The target was a HicA-family toxin, the toxin component of a toxin-antitoxin system. The binding site centered on a loop between two strands and extended to neighboring helices and the C-terminal tail. The binder was an antibody Fv. None of these designs was made or assayed, so every structure and binding effect here is a prediction.

Target: MSNKDKLIKELKNNPKNIRFEILKKLLEDFGYECFNKGGSHYQFRKQGCDLITIPFKRPIKAIYVKMVLKAIEESKE

Starting Fv: VH: EVQLLESGGGLVQPGGSLRLSCAASGFTFRKYGMSWVRQAPGKGLEWVSAISTSGGSTYYADSVKGRFTISRDNSKNTLYLQMNSLRAEDTAVYYCVKFKKSSRGERSYAFESWGRGTTVTVSS VL: QSVLTQPPSVSEAPGQRVTIACSGSSSNIGRSGVSWYQQLPGKAPTLLIYYNNKRHSGVSDRFSGSKSGTSASLAISGLQSEDEADYYCAALDSSSMADVFGGGTKVTVL

In silico complex, binder last:
């Protein structure tokens, strides 16, 4: 089990107190491109997938962690 | 078996409108991004539009922006293309296409499954 | 004037190897996986290669793909008459979020 697979499992079990940078790296590892238009929100784009918008906030609310995990699972083949 | 069946093509005058439909079966439609690709007579493939799994994100070729609208109804397993202000250069076979999901680290999907196409002819 | 550049045609004798070049830029082939499609006469395109060098299910191992920098190549070994078709490369252009195709290459078996 890779370190990234272990991280995903941990986030599924406990999505609290998660840093934005962890979600950013996870999304980028799954092919999302991150961009920001100078505001408090970061947008993540991947072909064929819904746009993901995450506020830059520490810690990240659990709902955003769950949203990212769902998107990653749906983007896999 | 993945099946994509396009309909709604036909003969239309310049400035007219058509709505294409694509009935999908053999896969979980809501889990896949979809696309329209067209081919003018005797010409190559041209990407037209793409839509995300939920329909929340849509993308268009510059040649069709503002005139075409892609949409989907996940409850009916159907992809749509509303084509307004049609021009002679829109004359083509229009293919409904299902994306292949990418592996970890990949930024793009391939055009995995193609329908048979529906023909749109724009002529005065 | 396709965004990706392919030769209009290539030809070779049966049993030989043919390659089809696809030239792009840093915003498309340089950043995104390349896919290849076969279009037999009168038919819809079918997927051959995805993500540069991976064969789609059911595609013969006579087809192979590669990518270097901003260029990609499709090779067909053991050329057969049923390989006569048009072949297209495609990639996502990251700057526009638009899919782009090459102009197509007609393969003729001599």
């Amino acid at each position: 089990m890779s370190n990234k697979d272990k991280l995903i499992k941990e986030l599924k079990n406990n999505p609290k107190n998660i840093r934005f940078e962890i979600l950013k790296k996870l999304l980028e590892d799954f092919g999302y491109e991150c961009f920001n238009k100078g505001g408090s929100h970061y947008q993540f784009r991947k072909q064929g997938c819904d746009l993901i918008t995450i506020p830059f906030k520490r810690p990240i609310k659990a709902i955003y962690v769950k949203m990212v995990l769902k998107a990653i699972e749906e983007s896999k083949e | 078996e993945v099946q994509l069946l396009e309909s709604g093509g036909g003969l239309v005058q310049p400035g007219g409108s058509l709505r294409l439909s694509c009935a999908a079966s053999g896969f979980t439609f809501r889990k896949y991004g979809m696309s329209w690709v067209r081919q003018a007579p005797g010409k190559g493939l041209e990407w037209v539009s793409a839509i995300s799994t939920s329909g929340g994100s849509t993308y268009y070729a510059d040649s069709v922006k503002g005139r075409f609208t892609i949409s989907r109804d996940n409850s009916k397993n159907t992809l749509y293309l509303q084509m307004n202000s049609l021009r002679a250069e829109d004359t083509a076979v229009y293919y409904c296409v299902k994306f292949k999901k990418s592996s970890r680290g990949e930024r793009s999907y391939a055009f995995e499954s193609w329908g048979r196409g529906t023909t749109v002819t724009v002529s005065s | 004037q396709s965004v990706l550049t392919q030769p209009p045609s290539v030809s070779e004798a049966p049993g030989q190897r043919v390659t089809i070049a696809c030239s792009g830029s840093s915003s498309n082939i340089g950043r995104s996986g390349v896919s290849w499609y076969q279009q037999l006469p009168g038919k819809a395109p079918t997927l051959l290669i995805y993500y540069n060098n991976k064969r789609h299910s059911g595609v013969s191992d006579r087809f192979s793909g590669s990518k270097s920098g901003t260029s990609a190549s499709l090779a067909i070994s053991g050329l057969q008459s049923e390989d006569e078709a048009d072949y297209y490369c495609a990639a996502l252009d990251s700057s526009s979020m638009a899919d782009v195709f090459g102009g197509g290459t007609k393969v003729t078996v001599l």

Numbering is sequential along each chain, not by an antibody scheme. Binder residues are marked VH or VL, and unmarked residues belong to the target. Each mutant was built on and compared with the template, the best design up to that point.

## VH G105K

VH G105K was predicted to be deleterious. In CDR-H3, the glycine had made a backbone-to-backbone hydrogen bond with D29. Lysine could in principle keep that bond, but the mutant could not be placed reliably on the target, leaving the cause unclear.

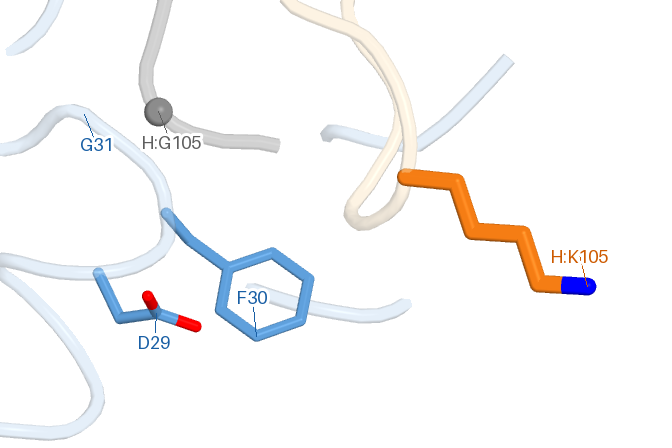
VH G105K overlaid on the template's pose near D29, F30 and G31, with the old side chain gray, the new one orange and target residues blue. These views use one predicted model apiece and draw its polar contacts as dashes; only those that persist from model to model count as bonds in the text.

## VH R107E + VH S108E + VL S94R

Predicted affinity was lower with VH R107E + VH S108E + VL S94R. VH R107 had formed a salt bridge with E33, while VH S108 grazed Q47 and VL S94 grazed E33. No dependable pose emerged. Putting an acid opposite E33 was a plausible cause, though not isolated.

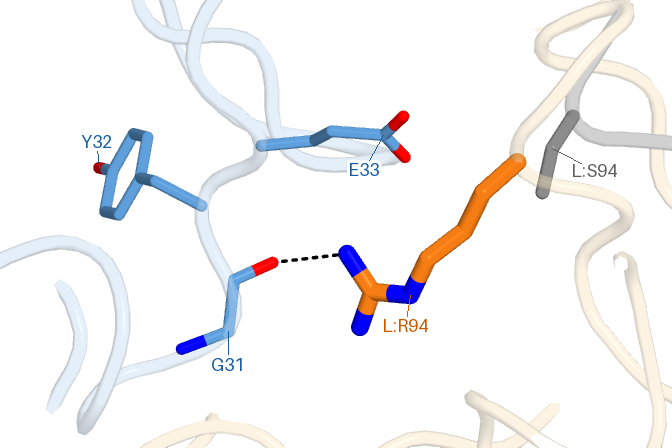
VL S94R beside G31, Y32 and E33.

## VL R31Q

VL R31Q reduced predicted binding. This CDR-L1 arginine had also paired with E33, and neutral glutamine cannot form a salt bridge. The mutant's placement was uncertain, but the single edit suggested that positive charge mattered here.

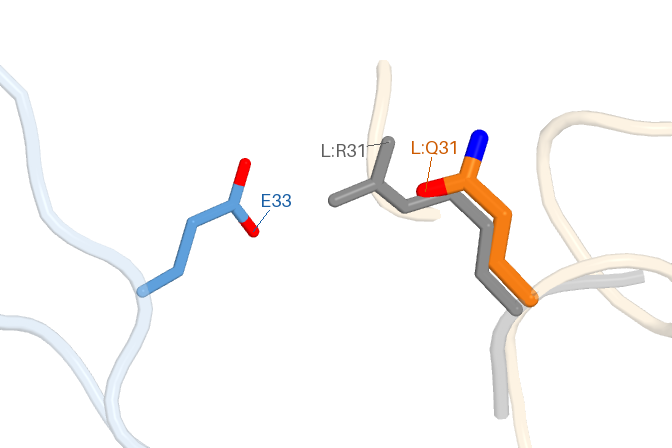
VL R31Q near E33, overlaid on the template's pose.

## VH S52N + VH S54E + VH S57H

The predicted effect of VH S52N + VH S54E + VH S57H was negative. In CDR-H2, VH S52 and VH S54 had hydrogen-bonded to D50, and VH S57 to the L51 backbone. The mutant lacked a reliable pose. Larger side chains may have disrupted this close fit, and the glutamate may have repelled D50.

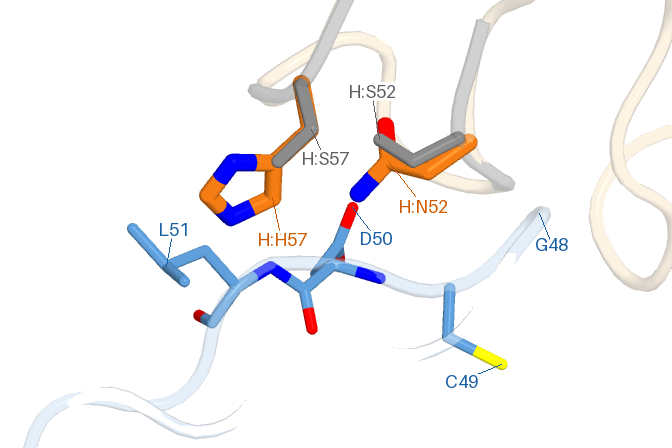
VH S57H and VH S52N overlaid on the template's pose beside G48, C49, D50 and L51.

## VH R30S + VH T53I + VH K101P

VH R30S + VH T53I + VH K101P was computed to be unfavorable. VH R30 had no stable contact, VH T53 bonded to G48 backbone to backbone, and VH K101 bonded to the E74 backbone and lay against E77. The new binding mode was unresolved. Proline may have cost the grip on this acidic end of the target.

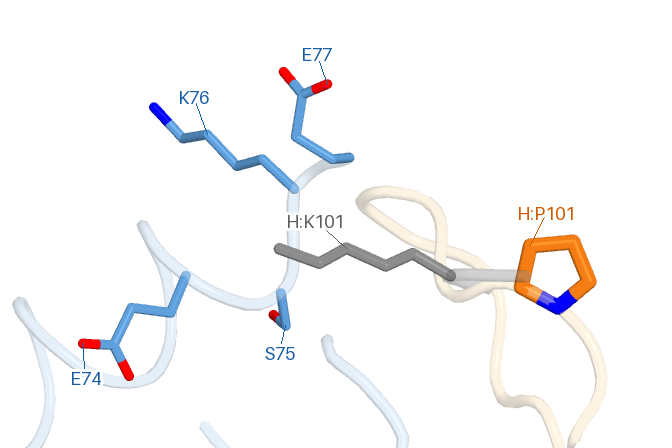
VH K101P beside E74, S75, K76 and E77.

## VH G33Q + VH G55A + VH K100R

Predicted binding fell with VH G33Q + VH G55A + VH K100R. Of the original residues, only VH G33 reached the target, brushing G48. Glutamine might have crowded that spot, but without a trustworthy pose the contacts explained little.

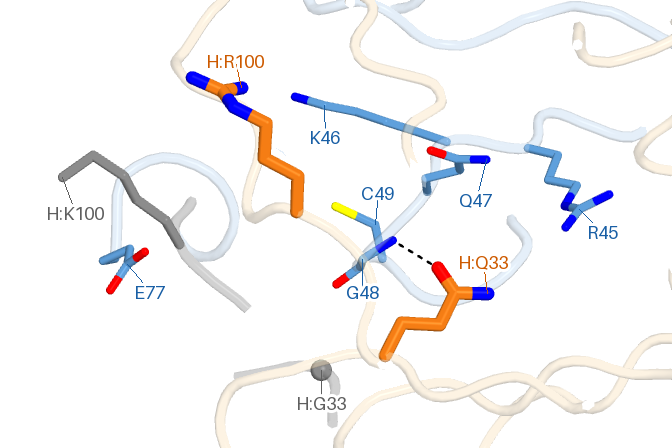
VH G33Q and VH K100R with the R45 to C49 stretch and E77.

## VH G56K

VH G56K was predicted to be beneficial, and the mutant became the template. Glycine had only skimmed D50, whereas lysine packed against it. A long, positive side chain probably suited this acidic neighbor, although no salt bridge appeared. VH A110 also gained a backbone hydrogen bond to Q47.

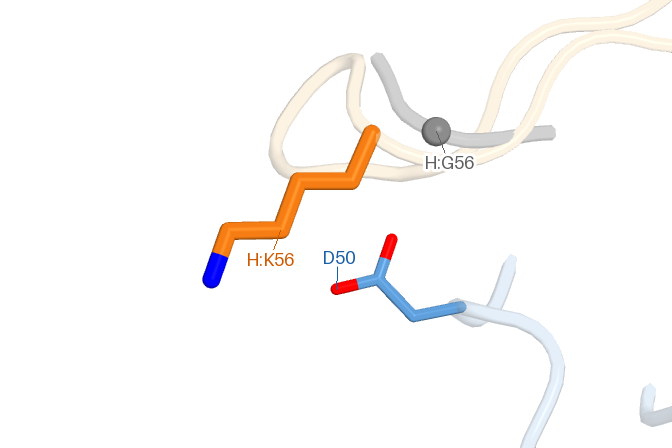
VH G56K next to D50.

## VH G33S + VH S108T + VH A110F

Predicted affinity was much lower for VH G33S + VH S108T + VH A110F. VH G33 and VH S108 had lightly touched G48 and Q47, respectively, and VH A110 had bonded to Q47. No convincing complex was obtained. Each edit added bulk near this loop, so crowding was a possible cause.

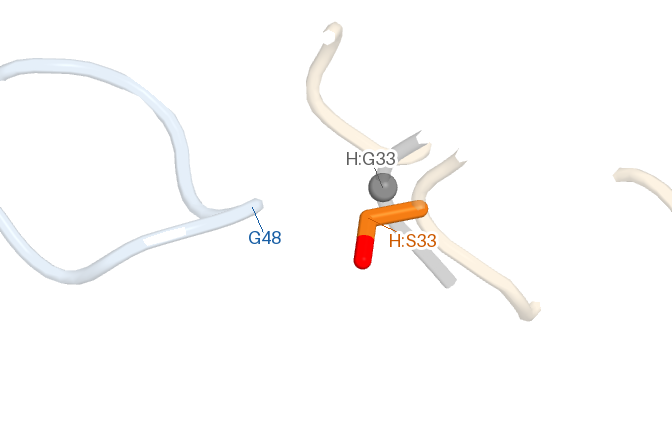
VH G33S next to G48.

## VH S54R + VH K56L + VH F99H

VH S54R + VH K56L + VH F99H had a negative predicted effect. The arginine turned a hydrogen bond with D50 into a salt bridge, and the leucine still packed on D50. However, histidine covered only Q47 where phenylalanine had also covered G48, and VH G105 lost its bond to D29. The new salt bridge apparently did not offset the other changes.

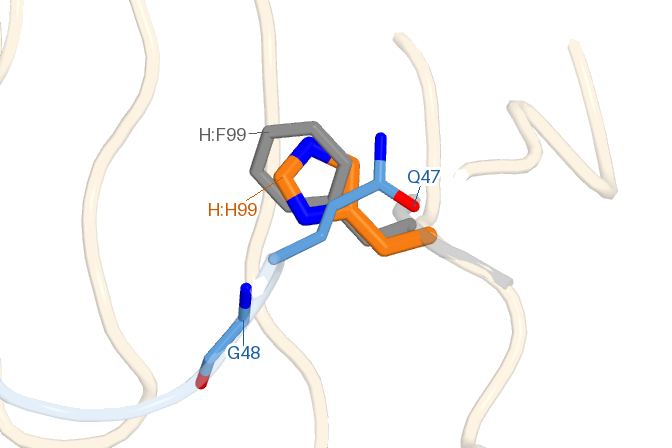
VH F99H against Q47 and G48.

## VH Y32E + VH I51L + VH S57E

VH Y32E + VH I51L + VH S57E was computed to be strongly unfavorable. VH Y32 had no lasting contact and VH I51 just reached G48, but VH S57 had rested on D50 and bonded to the L51 backbone. The pose became uncertain. Repulsion between D50 and the glutamate at VH 57 may have contributed.

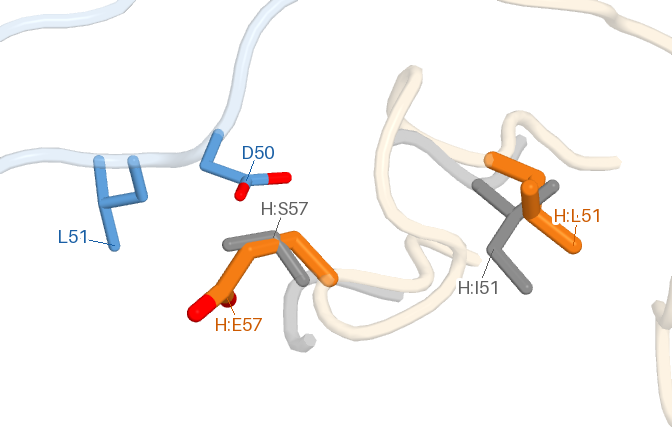
VH S57E and VH I51L near D50 and L51.

## VH R107W

Predicted binding was sharply reduced by VH R107W. In this template, the arginine had lain against G31 and hydrogen-bonded to the Y32 backbone. The mutant found no reliable placement. A rigid, neutral indole probably suited this acid-flanked patch less well than a flexible, positive donor.

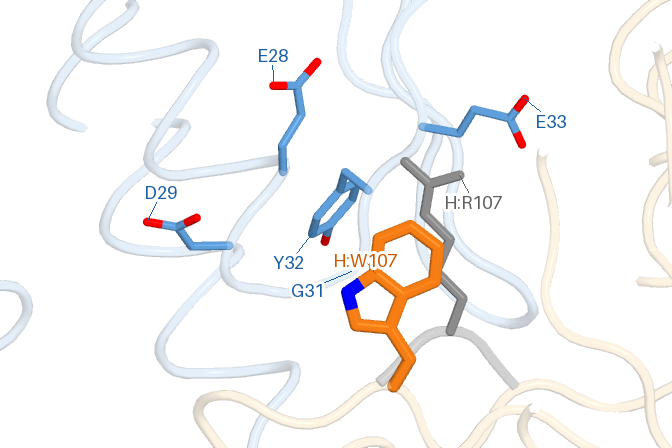
VH R107W with E28, D29, G31, Y32 and E33.

## VH F99M

VH F99M was predicted to be deleterious. Methionine kept the packing on Q47 but not on G48, and VL L92 lost its packing on R45. Histidine had also missed G48, suggesting that the phenyl ring was better shaped to span this loop.

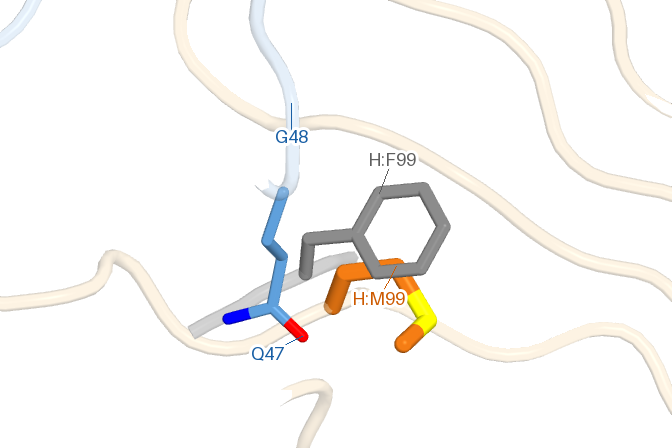
VH F99M against Q47 and G48.

## VH G105N + VH Y109R + VL L92I

VH G105N + VH Y109R + VL L92I gave far lower predicted affinity. The original residues had bonded to the D29 backbone, packed on Q47 and packed on R45, respectively. The mutant's pose was not dependable. An arginine near the basic R45 and K46 could have been unfavorable, but no edit could be singled out.

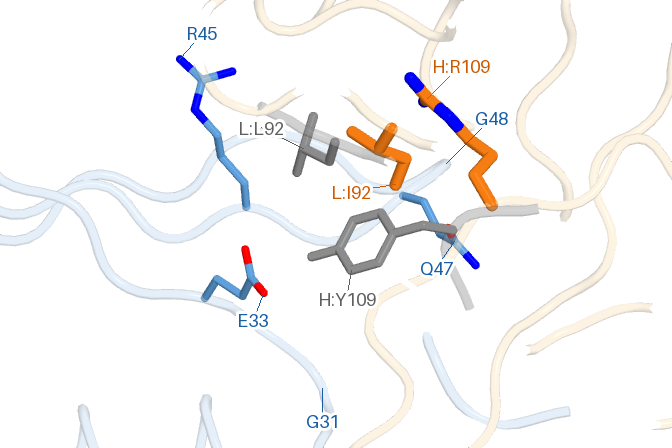
VH Y109R and VL L92I with G31, E33, R45, Q47 and G48.

## VH G105K + VH Y109I + VL D99G

Predicted binding improved with VH G105K + VH Y109I + VL D99G, and all three edits were carried forward. The lysine kept the backbone bond to D29. Isoleucine barely reached Q47, and glycine gave up the aspartate's salt bridge with R45 and hydrogen bond to Q47.

Meanwhile, VH Y59 bonded to R45 and packed on Q47, and VH S54 added a backbone bond to D50. VH K56 and VH S57 stopped packing on D50, and VH A110 lost its bond to Q47. The smaller side chains may have let the interface resettle. VH G105K alone had been unfavorable in the starting design, so its effect may have depended on context, or the other edits outweighed it.

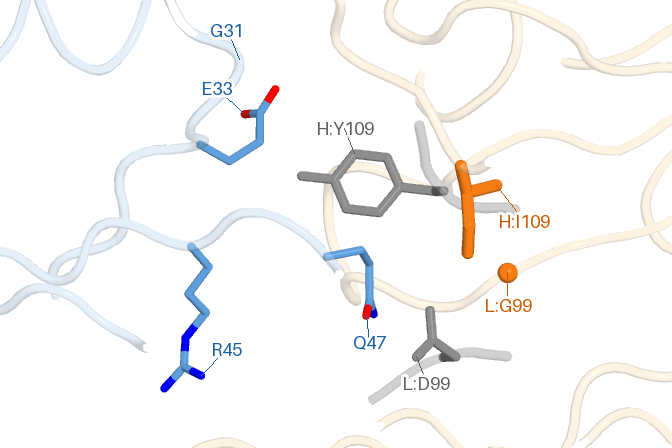
VH Y109I and VL D99G with G31, E33, R45 and Q47.

## VH S102G + VH K105H + VH R107G

The predicted effect was negative for VH S102G + VH K105H + VH R107G. Position VH 102 still made only glancing contacts, and histidine preserved the bond to D29. The clearest loss was at VH 107, where packing on G31 and a salt bridge with E33 dwindled to a light touch on G31.

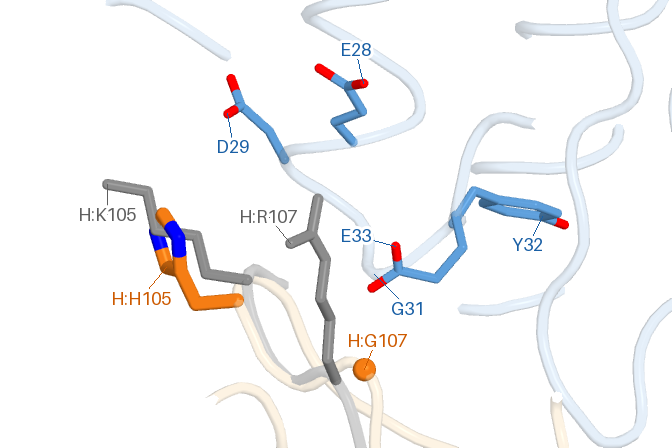
VH K105H and VH R107G with E28, D29, G31, Y32 and E33.

## VH S54I + VH K100R + VH S102H

VH S54I + VH K100R + VH S102H was predicted to be highly deleterious. Isoleucine replaced hydrogen bonding to D50 with packing, and arginine lost the salt bridge that VH K100 made with E77 in this template. VH T53 switched from the G48 backbone to D50. Histidine packed on K46 and bonded to the Q47 backbone, VH K56 returned to D50, and VH R104 bonded to K46, but these gains seemingly fell short of the lost polar contacts.

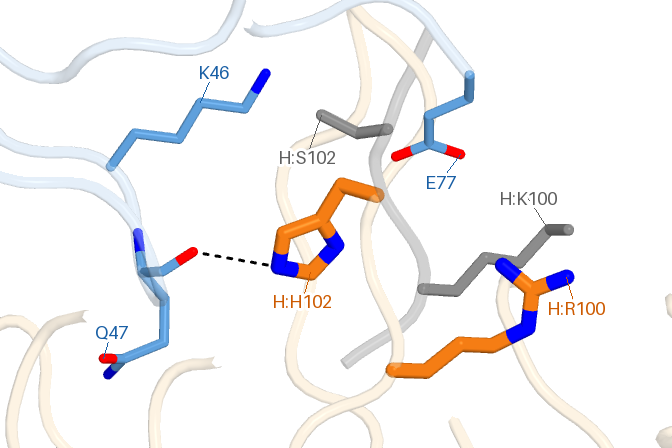
VH S102H and VH K100R with K46, Q47 and E77.

## VH T53L + VL G33A + VL H56P

Predicted affinity was much higher with VH T53L + VL G33A + VL H56P, and these edits were kept. Leucine retained the backbone bond to G48 and added nonpolar packing on C49. Neither VL position made steady target contact before or after. VH K56 regained D50, VH R104 bonded to the G31 backbone, and VH K105 formed a salt bridge with D29, while VH S54 lost its backbone bond to D50. Leucine offered the most direct explanation, though indirect VL effects could not be excluded.

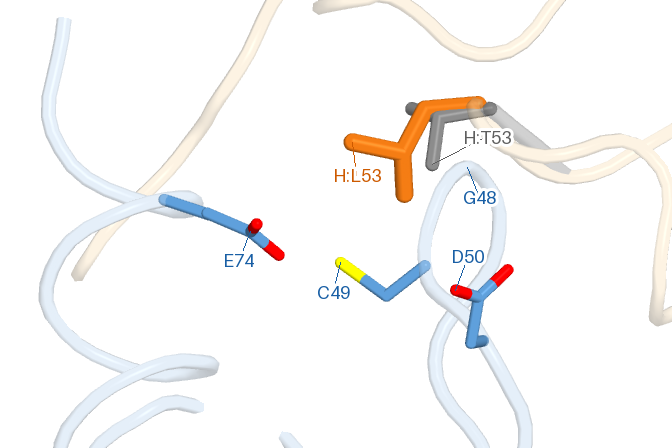
VH T53L with G48, C49, D50 and E74.

## The final design

That last mutant was the best overall, with a confidently modelled interface and predicted binding far above the start. It carried VH T53L + VH G56K + VH G105K + VH Y109I + VL G33A + VL H56P + VL D99G.

Final Fv: VH: EVQLLESGGGLVQPGGSLRLSCAASGFTFRKYGMSWVRQAPGKGLEWVSAISLSGKSTYYADSVKGRFTISRDNSKNTLYLQMNSLRAEDTAVYYCVKFKKSSRKERSIAFESWGRGTTVTVSS VL: QSVLTQPPSVSEAPGQRVTIACSGSSSNIGRSAVSWYQQLPGKAPTLLIYYNNKRPSGVSDRFSGSKSGTSASLAISGLQSEDEADYYCAALDSSSMAGVFGGGTKVTVL

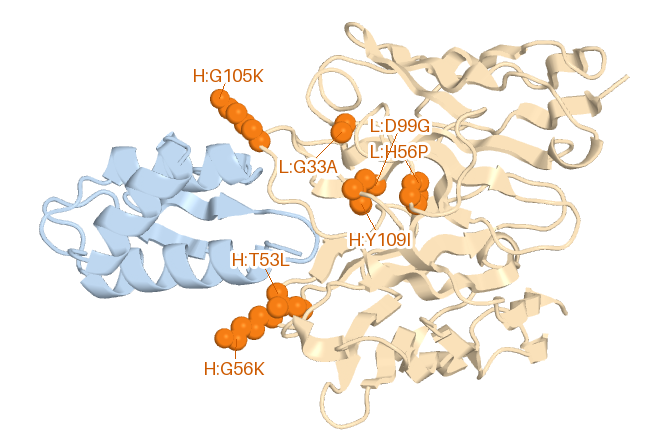
The whole final complex, with the target pale blue, the binder pale orange and side chains that differ from the start as orange spheres.

## What the predictions favored

Around R45 to L51, the predictions favored close packing edged with hydrogen bonds. VH F99 spanned Q47 and G48, VH L53 covered C49, and VH Y59 and VL M97 lay against R45. Small hydroxyl side chains at VH 52, 54 and 57 bonded to D50 and the L51 backbone, with a long lysine at VH 56 alongside.

The acidic patches favored positive partners: VH R107 and VL R31 for E33, and VH K101 near E74 and E77. VH K105 paired with D29, but it also sat near the like-charged K25 and was retained only in combination with other edits.

The predictions argued against replacing VH F99 or either arginine facing E33. With less certainty, since those edits came in groups, they also disfavored acids near D50 or E33, loss of the CDR-H2 serines, and added bulk at VH 33 or VH 110.